# Fitting a minibinder to the helical face of an archaeal HEPN protein

The surface covered by this 93-residue minibinder was a helical face of an archaeal HEPN domain-containing protein, where isoleucines lay among lysines, acidic residues and small polar groups. All structures and effects on binding described here came from computation, with none measured.

Target sequence: MNRYNDWLMQAGEDIKAAITSMQNGHYEWACFQSQQSAEKSLKALLLVQNIEAWGHGLVHLLQKWRELNEEKKEENQEIDNTEHQDLVEKCQELDRHYIQPRNPNEFASGYPAEYYNQKTANTCIIYAKIINSFVKKEVTKISTSE

Starting binder: DEDEDEDEDEDEDDEDEDEDDTAAALNILEEAEDDAVEYIELTQKSGLDDADKKEYKDYKKKKFKDLLKAFAGFPASLYDEMKNSLKRIYGIN

Predicted complex (target, then binder):
Amino acid sequence: MNRYNDWLMQAGEDIKAAITSMQNGHYEWACFQSQQSAEKSLKALLLVQNIEAWGHGLVHLLQKWRELNEEKKEENQEIDNTEHQDLVEKCQELDRHYIQPRNPNEFASGYPAEYYNQKTANTCIIYAKIINSFVKKEVTKISTSE
Amino acid sequence: DEDEDEDEDEDEDDEDEDEDDTAAALNILEEAEDDAVEYIELTQKSGLDDADKKEYKDYKKKKFKDLLKAFAGFPASLYDEMKNSLKRIYGIN
């Protein structure tokens, strides 16, 4: 039972939750929820190809997808190196927000909410949507082809 | 009271514009995503003749140019992110 679409649908809901958190001033939660959305998007992308993936590292998940497509002769699922690097940079930024929003020990003093602001939350939300859109396009290519 | 509100109205307007920019960006990405999904489904399920393919190519180029205008007022970094993302979604060089 391949549940890639359930992961992809929940990734969309995580973006909605991030928007709500940002609108209510919970910028650290918006960033965490954006990271969660991107994670679910990338896991759905691997799962539609019947690859189970574990872990929370977005860069790792994206790299796994890239390597698998290179091994499968990389015809219609390859992206050029510039596009790949752009997605890696977005994943790197979102990776920073998997732990930091939830743990005061990640900061020399204070608590996570003091260190996050609206600009950072907006960036995280936009990056999560960009990754989600990339994944939806790639999933559509796979799910509608033979 | 009014003096503080008027001065901070510009600051609040900037924060509102950031939220408006984010909402606009998300809507634009969703619209482009819907276009891309529809095109993939049409090309893979029903097949398109050469005239239909030309029409979709022209539509995508026009849509991309129109959407660029919709976020022309975005901060430079967000504008660049949107432009690159739309190029990727529509398959434009």
């Amino acid at each position: 039972m391949n549940r890639y679409n359930d992961w992809l649908m929940q990734a969309g809901e995580d973006i909605k939750a991030a928007i709500t958190s940002m609108q209510n001033g919970h910028y650290e939660w918006a960033c965490f929820q954006s990271q969660q959305s991107a994670e679910k998007s990338l896991k759905a992308l691997l799962l539609v190809q019947n690859i189970e993936a574990w872990g929370h590292g977005l860069v790792h998940l994206l790299q796994k997808w890239r390597e698998l497509n290179e091994e499968k002769k990389e015809e219609n699922q390859e992206i050029d190196n510039t596009e790949h690097q752009d997605l890696v940079e977005k994943c790197q930024e979102l990776d920073r927000h998997y732990i930091q929003p939830r743990n005061p020990n990640e900061f020399a003093s204070g608590y996570p909410a003091e260190y996050y602001n609206q600009k950072t939350a907006n960036t995280c939300i936009i990056y999560a949507k960009i990754i989600n859109s990339f994944v939806k396009k790639e999933v559509t290519k796979i799910s509608t082809s033979e | 009271d009014e003096d503080e509100d008027e001065d901070e109205d510009e600051d609040e307007d900037d924060e509102d514009e950031d939220e408006d920019d984010t909402a606009a960006a998300l809507n634009i990405l969703e619209e482009a995503e819907d276009d891309a999904v529809e095109y993939i489904e049409l090309t893979q399920k029903s097949g398109l003749d050469d005239a239909d393919k030309k029409e979709y190519k022209d539509y995508k180029k026009k849509k991309f140019k129109d959407l660029l205008k919709a976020f022309a007022g975005f901060p430079a970094s967000l504008y660049d992110e949107m432009k690159n993302s739309l190029k990727r979604i529509y398959g434009i060089n």

Binder helix 2 ran along the target from Q118 to S145, while helix 4 lay over target I126, Y127 and I130 and reached E83, D86 and K90. Each design was made from the incumbent, the best design up to that point, and compared with it.

## Helix 2 and the surface around target K129

The first design combined E19Y and E33L and was predicted to weaken binding greatly. Binder E19 had hydrogen-bonded to target Q118, while E33 had formed salt bridges with target K129 and K136 and a hydrogen bond to S133. The variant could not be placed reliably. Losing a carboxylate between two lysines was a plausible cause, although the substitutions were not separated.

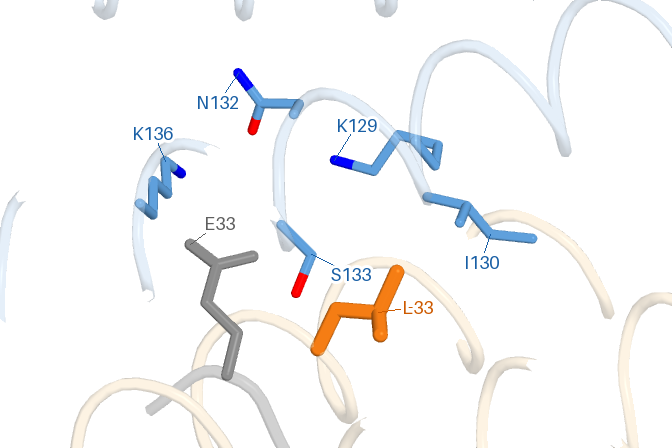
E33L beside target K129, S133 and K136, with the old side chain gray, the new one orange and target residues blue. Here and below, any dashes link polar atoms that lie close in one sampled model; the text goes by what most predictions agree on, which may be fewer bonds.

L26V was predicted to strengthen binding greatly and became the incumbent. Leucine had touched target I19, I125 and K129, and valine kept I19 and K129. Binder T22 now packed against target I125, and binder E30 against K129. The shorter hydrophobic side chain may have let its neighbors settle closer.

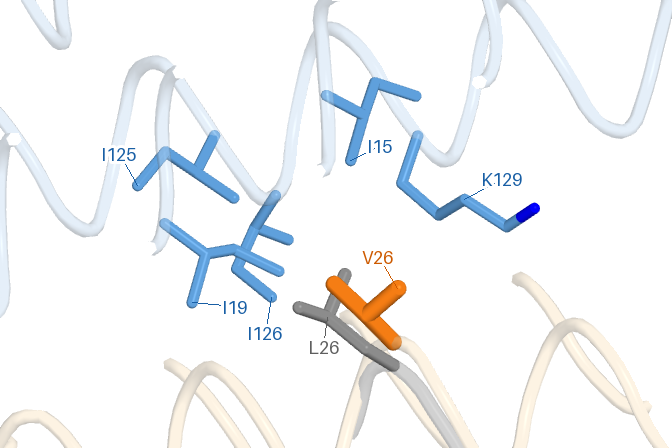
L26V among target I19, I125 and K129.

## Both helices around the target's isoleucines

E81L, in helix 4, was strongly disfavored by the calculation. The glutamate had paired with target K90, despite sitting near the like charge of target D86. Leucine could not form that salt bridge, but with no dependable model of the new complex, the cause remained uncertain.

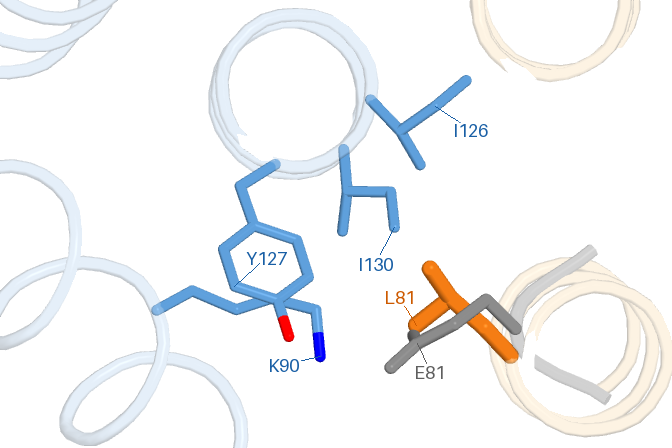
E81L near target K90, Y127 and I130, overlaid on the incumbent's pose.

D18K with L29P was predicted to destabilize the complex. Binder D18 had only grazed target Q118 and N122, whereas L29 had rested against target K129. Neither replacement held a steady contact. The binder shifted, bringing its I28 and F71 onto the target, while its T22 lost target N122 and I125. Proline lacks the backbone hydrogen-bond donor a helix uses, so it may have distorted helix 2.

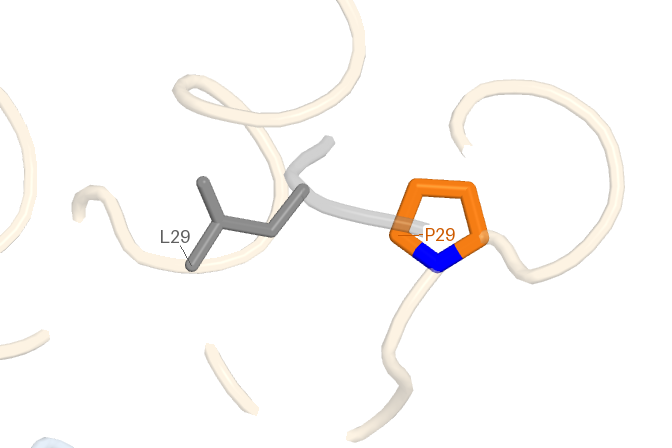
L29P, with the old binder overlaid on the new pose and no target residue close enough to draw.

L78D with S85A was predicted to stabilize the complex, and both were carried forward. Position 78 gave up its contact with target I126, while alanine kept serine's packing on target I130. New contacts joined binder A36, E41 and Q44 to target K137, T140 and K141, respectively. Alanine suits both a helix and a nonpolar neighbor, but either substitution could have supplied the gain.

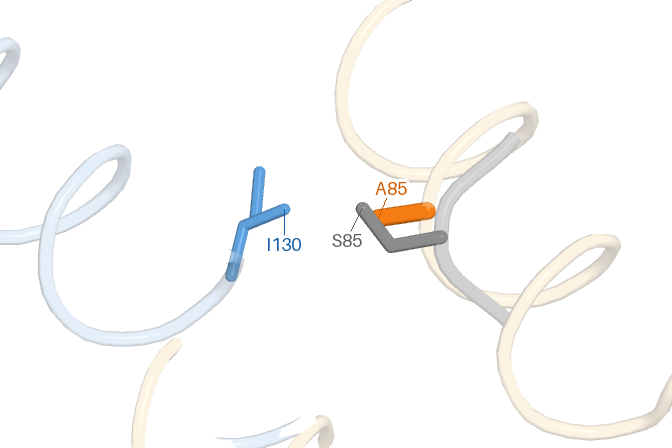
S85A against target I130.

## Helix 2 along target K129 to S145

The calculation strongly disfavored Q44L. Glutamine had packed against target K141 and S145 and hydrogen-bonded to their backbones. The variant had no convincing placement, suggesting that polar bonding, which leucine's side chain cannot offer, helped secure this end of the helix.

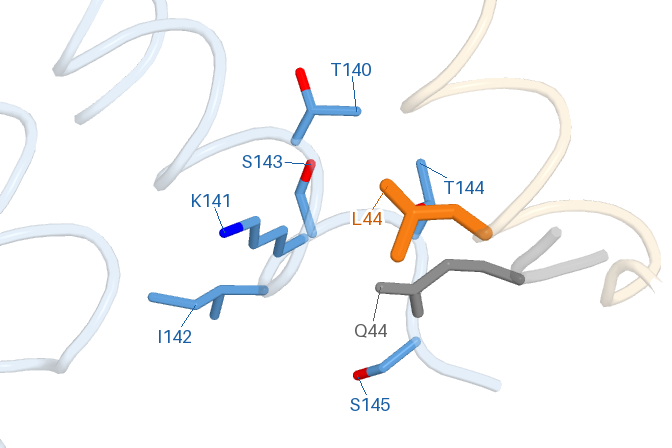
Q44L near target K141, T144 and S145, overlaid on the incumbent's pose.

E30A with I40S was predicted to destabilize the complex severely. Binder E30 had leaned on target K129, and I40 had nestled among target K137, T140 and K141. No reliable pose emerged. Lysines offer long hydrocarbon stems as well as charges, and serine would probably cover those stems poorly, though E30A may also have contributed.

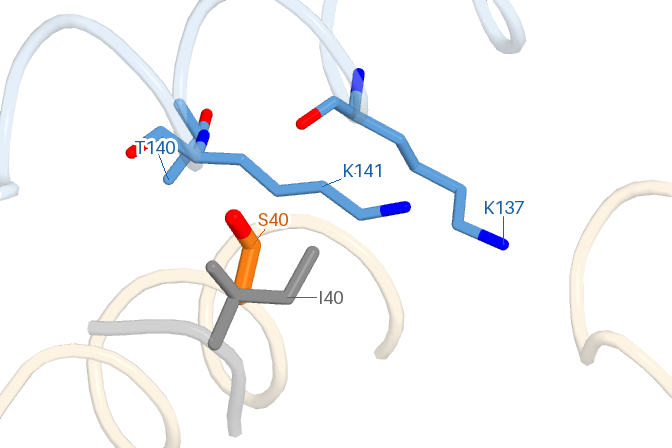
I40S among target K137, T140 and K141, overlaid on the incumbent's pose.

Pairing E30S with Q44E was predicted to weaken binding sharply. The binding arrangement became uncertain. Serine had less reach toward target K129, and glutamate, although shaped like glutamine, lacked the amide that can donate hydrogen bonds to the backbone of target K141 and S145. Either loss could have mattered.

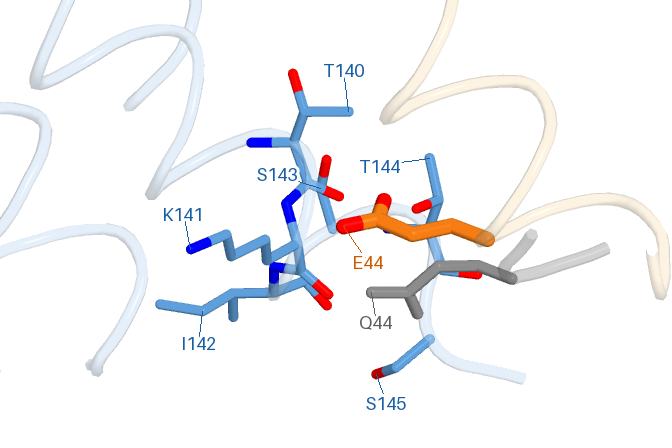
Q44E near target K141 and S145, superposed on the incumbent's pose.

E30Q with Q44G was also heavily disfavored by the calculation, leaving no trustworthy pose. Glutamine preserved length but removed the charge beside target K129. Glycine removed the side chain that had reached target K141 and S145, and may have loosened the helix. As in the preceding pairs, the role of binder position 30 was not isolated.

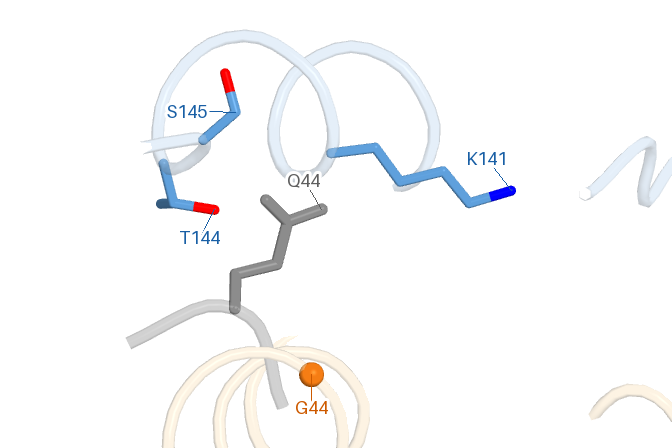
Q44G beside target K141, T144 and S145, superposed on the incumbent's pose.

E33D was predicted to leave binding essentially unchanged, and the incumbent stayed. Aspartate retained the salt bridges to target K129 and K136 and the hydrogen bond to S133. Binder E30 gained a salt bridge to K136, while binder A36, E41 and Q44 lost their recently acquired packing. A shorter acid apparently sufficed in this setting.

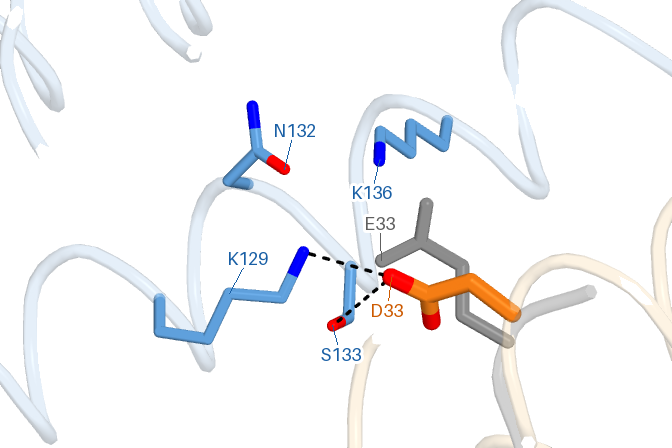
E33D beside target K129, S133 and K136.

## The edges of the interface and its charged center

Together, A36V, M82K and R88S were predicted to destabilize the complex greatly. Binder A36 had packed against target K137, and M82 had brushed target I126. Binder R88 had touched target E83, formed a salt bridge with D86 and made a backbone hydrogen bond to K137. The variant could not be positioned with confidence. Losing the salt bridge, crowding position 36 and placing a charge near an isoleucine were all possible causes.

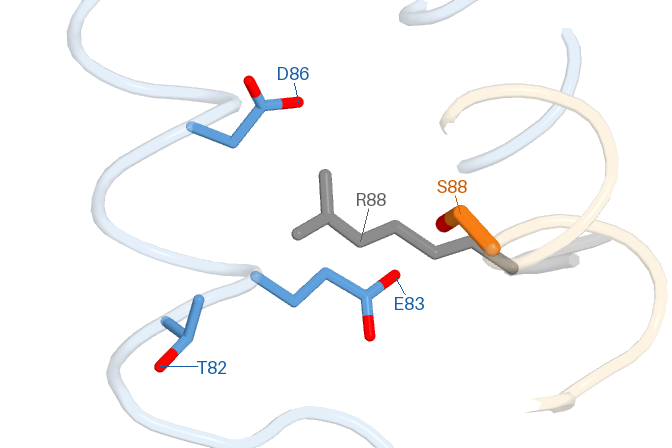
R88S near target T82, E83 and D86, overlaid on the incumbent's pose.

Together, E19I, Q44N and E81L were predicted to strengthen binding, and this design became the incumbent. Binder E19 had by then no steady partner, whereas isoleucine packed against target M22 and Q23. Asparagine at 44 traded the bonds to the target backbone for a hydrogen bond to target T144, which binder K45 also touched. Binder L81 gave up the salt bridge to target K90, removed the like charge near D86 and packed on I126, Y127 and I130.

E81L alone had been strongly disfavored, so its effect seemed to depend on the surrounding sequence. No single substitution could be credited with this gain.

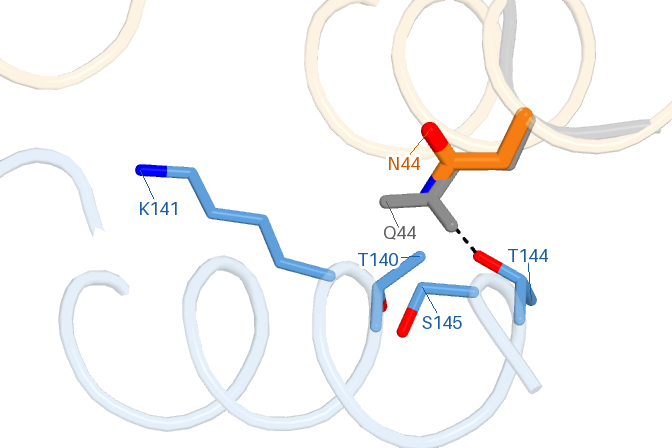
Q44N beside target K141, T144 and S145.

E33D with E41T was neither favored nor disfavored by the calculation and was not kept. Aspartate again preserved the contacts of position 33, and binder E30 again paired with target K136. Position 41 moved its packing from target T140 to T144, apparently an even exchange.

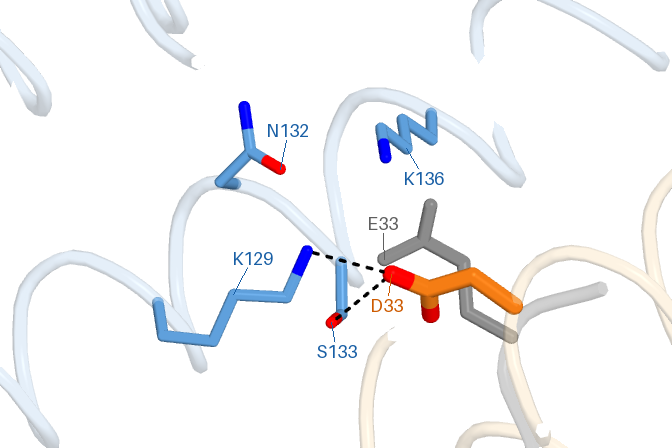
E33D with target K129, N132, S133 and K136.

I19N, A23V and V37L left predicted stability about the same, so the incumbent remained. Binder N19 kept target M22, lost Q23 and hydrogen-bonded to Q118, which binder E15 also engaged. Binder position 23 still only skimmed the surface. Leucine at 37 reached target K136 and K137 as well as T140, while binder E41 lost T140. The added contacts brought no net predicted benefit.

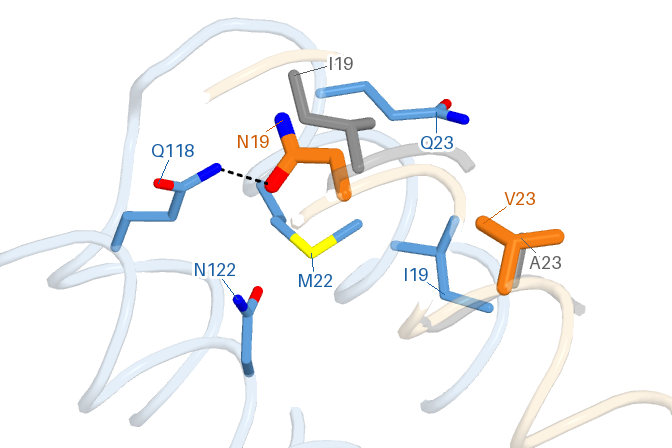
I19N and A23V near target I19, M22, Q23 and Q118.

The combination of I19N, I40Q and R88H was predicted to weaken binding greatly. Binder N19 retained target M22 and Q23, but Q40 kept only target K141, losing K137 and T140. Binder A36 and N44 also lost their partners. Histidine at 88 touched target E83, L87 and I130, but lacked arginine's salt bridge to D86 and the backbone bond to K137. The contacts thus pointed to positions 40 and 88 without distinguishing between them.

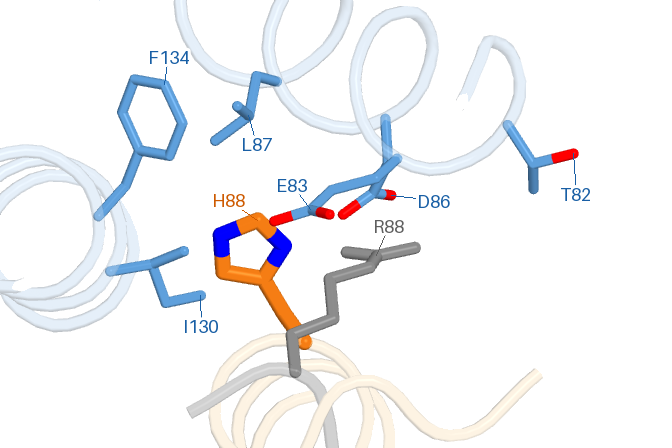
R88H among target E83, D86, L87 and I130.

I19N with E33D was strongly disfavored by the calculation. The original residues had engaged target M22 and Q23 and the K129, S133 and K136 cluster, respectively, and the variant gave no credible pose. Each substitution had appeared in a design with little predicted change, and the contacts did not explain this result.

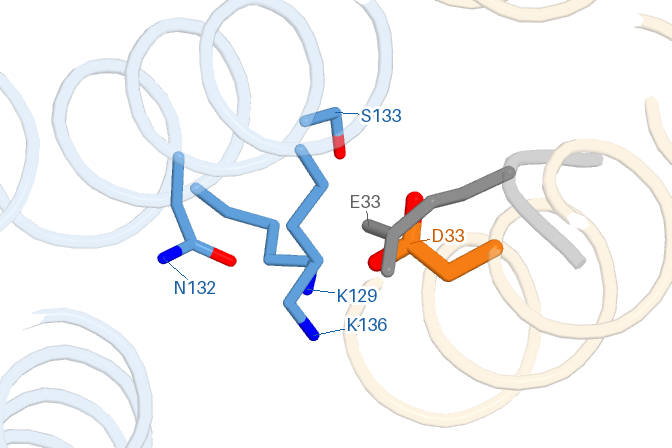
E33D near target K129, S133 and K136, overlaid on the incumbent's pose.

## The whole interface

The best design carried E19I, L26V, Q44N, L78D, E81L and S85A. Its interface was modelled with confidence, and the calculation favored it far above the start.

Final binder: DEDEDEDEDEDEDDEDEDIDDTAAAVNILEEAEDDAVEYIELTNKSGLDDADKKEYKDYKKKKFKDLLKAFAGFPASDYDLMKNALKRIYGIN

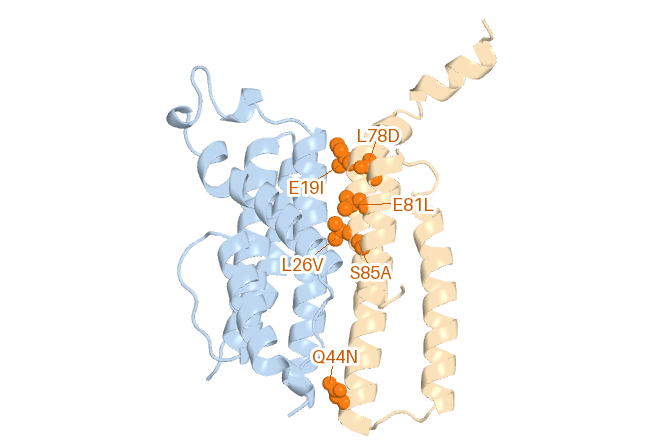
The final complex, with the target pale blue, the binder pale orange and side chains that differ from the start as orange spheres.

Along binder helix 2, the predictions favored a compact valine at 26, an acid at 33 between target K129 and K136, and hydrophobic bulk at 40 against target K137, T140 and K141. At the ends, they favored designs with isoleucine at 19 and a hydrogen-bonding amide at 44. On helix 4, they favored leucine at 81 and alanine at 85 over the target's nonpolar patch, each only as part of a combination, with arginine at 88 facing target D86.

The predictions argued against leucine at binder position 44 and, less directly, against proline within helix 2, polar residues at 40, and removing the charges at 30, 33 or 88. They also cautioned against assuming that substitutions tolerated in separate designs would be tolerated together.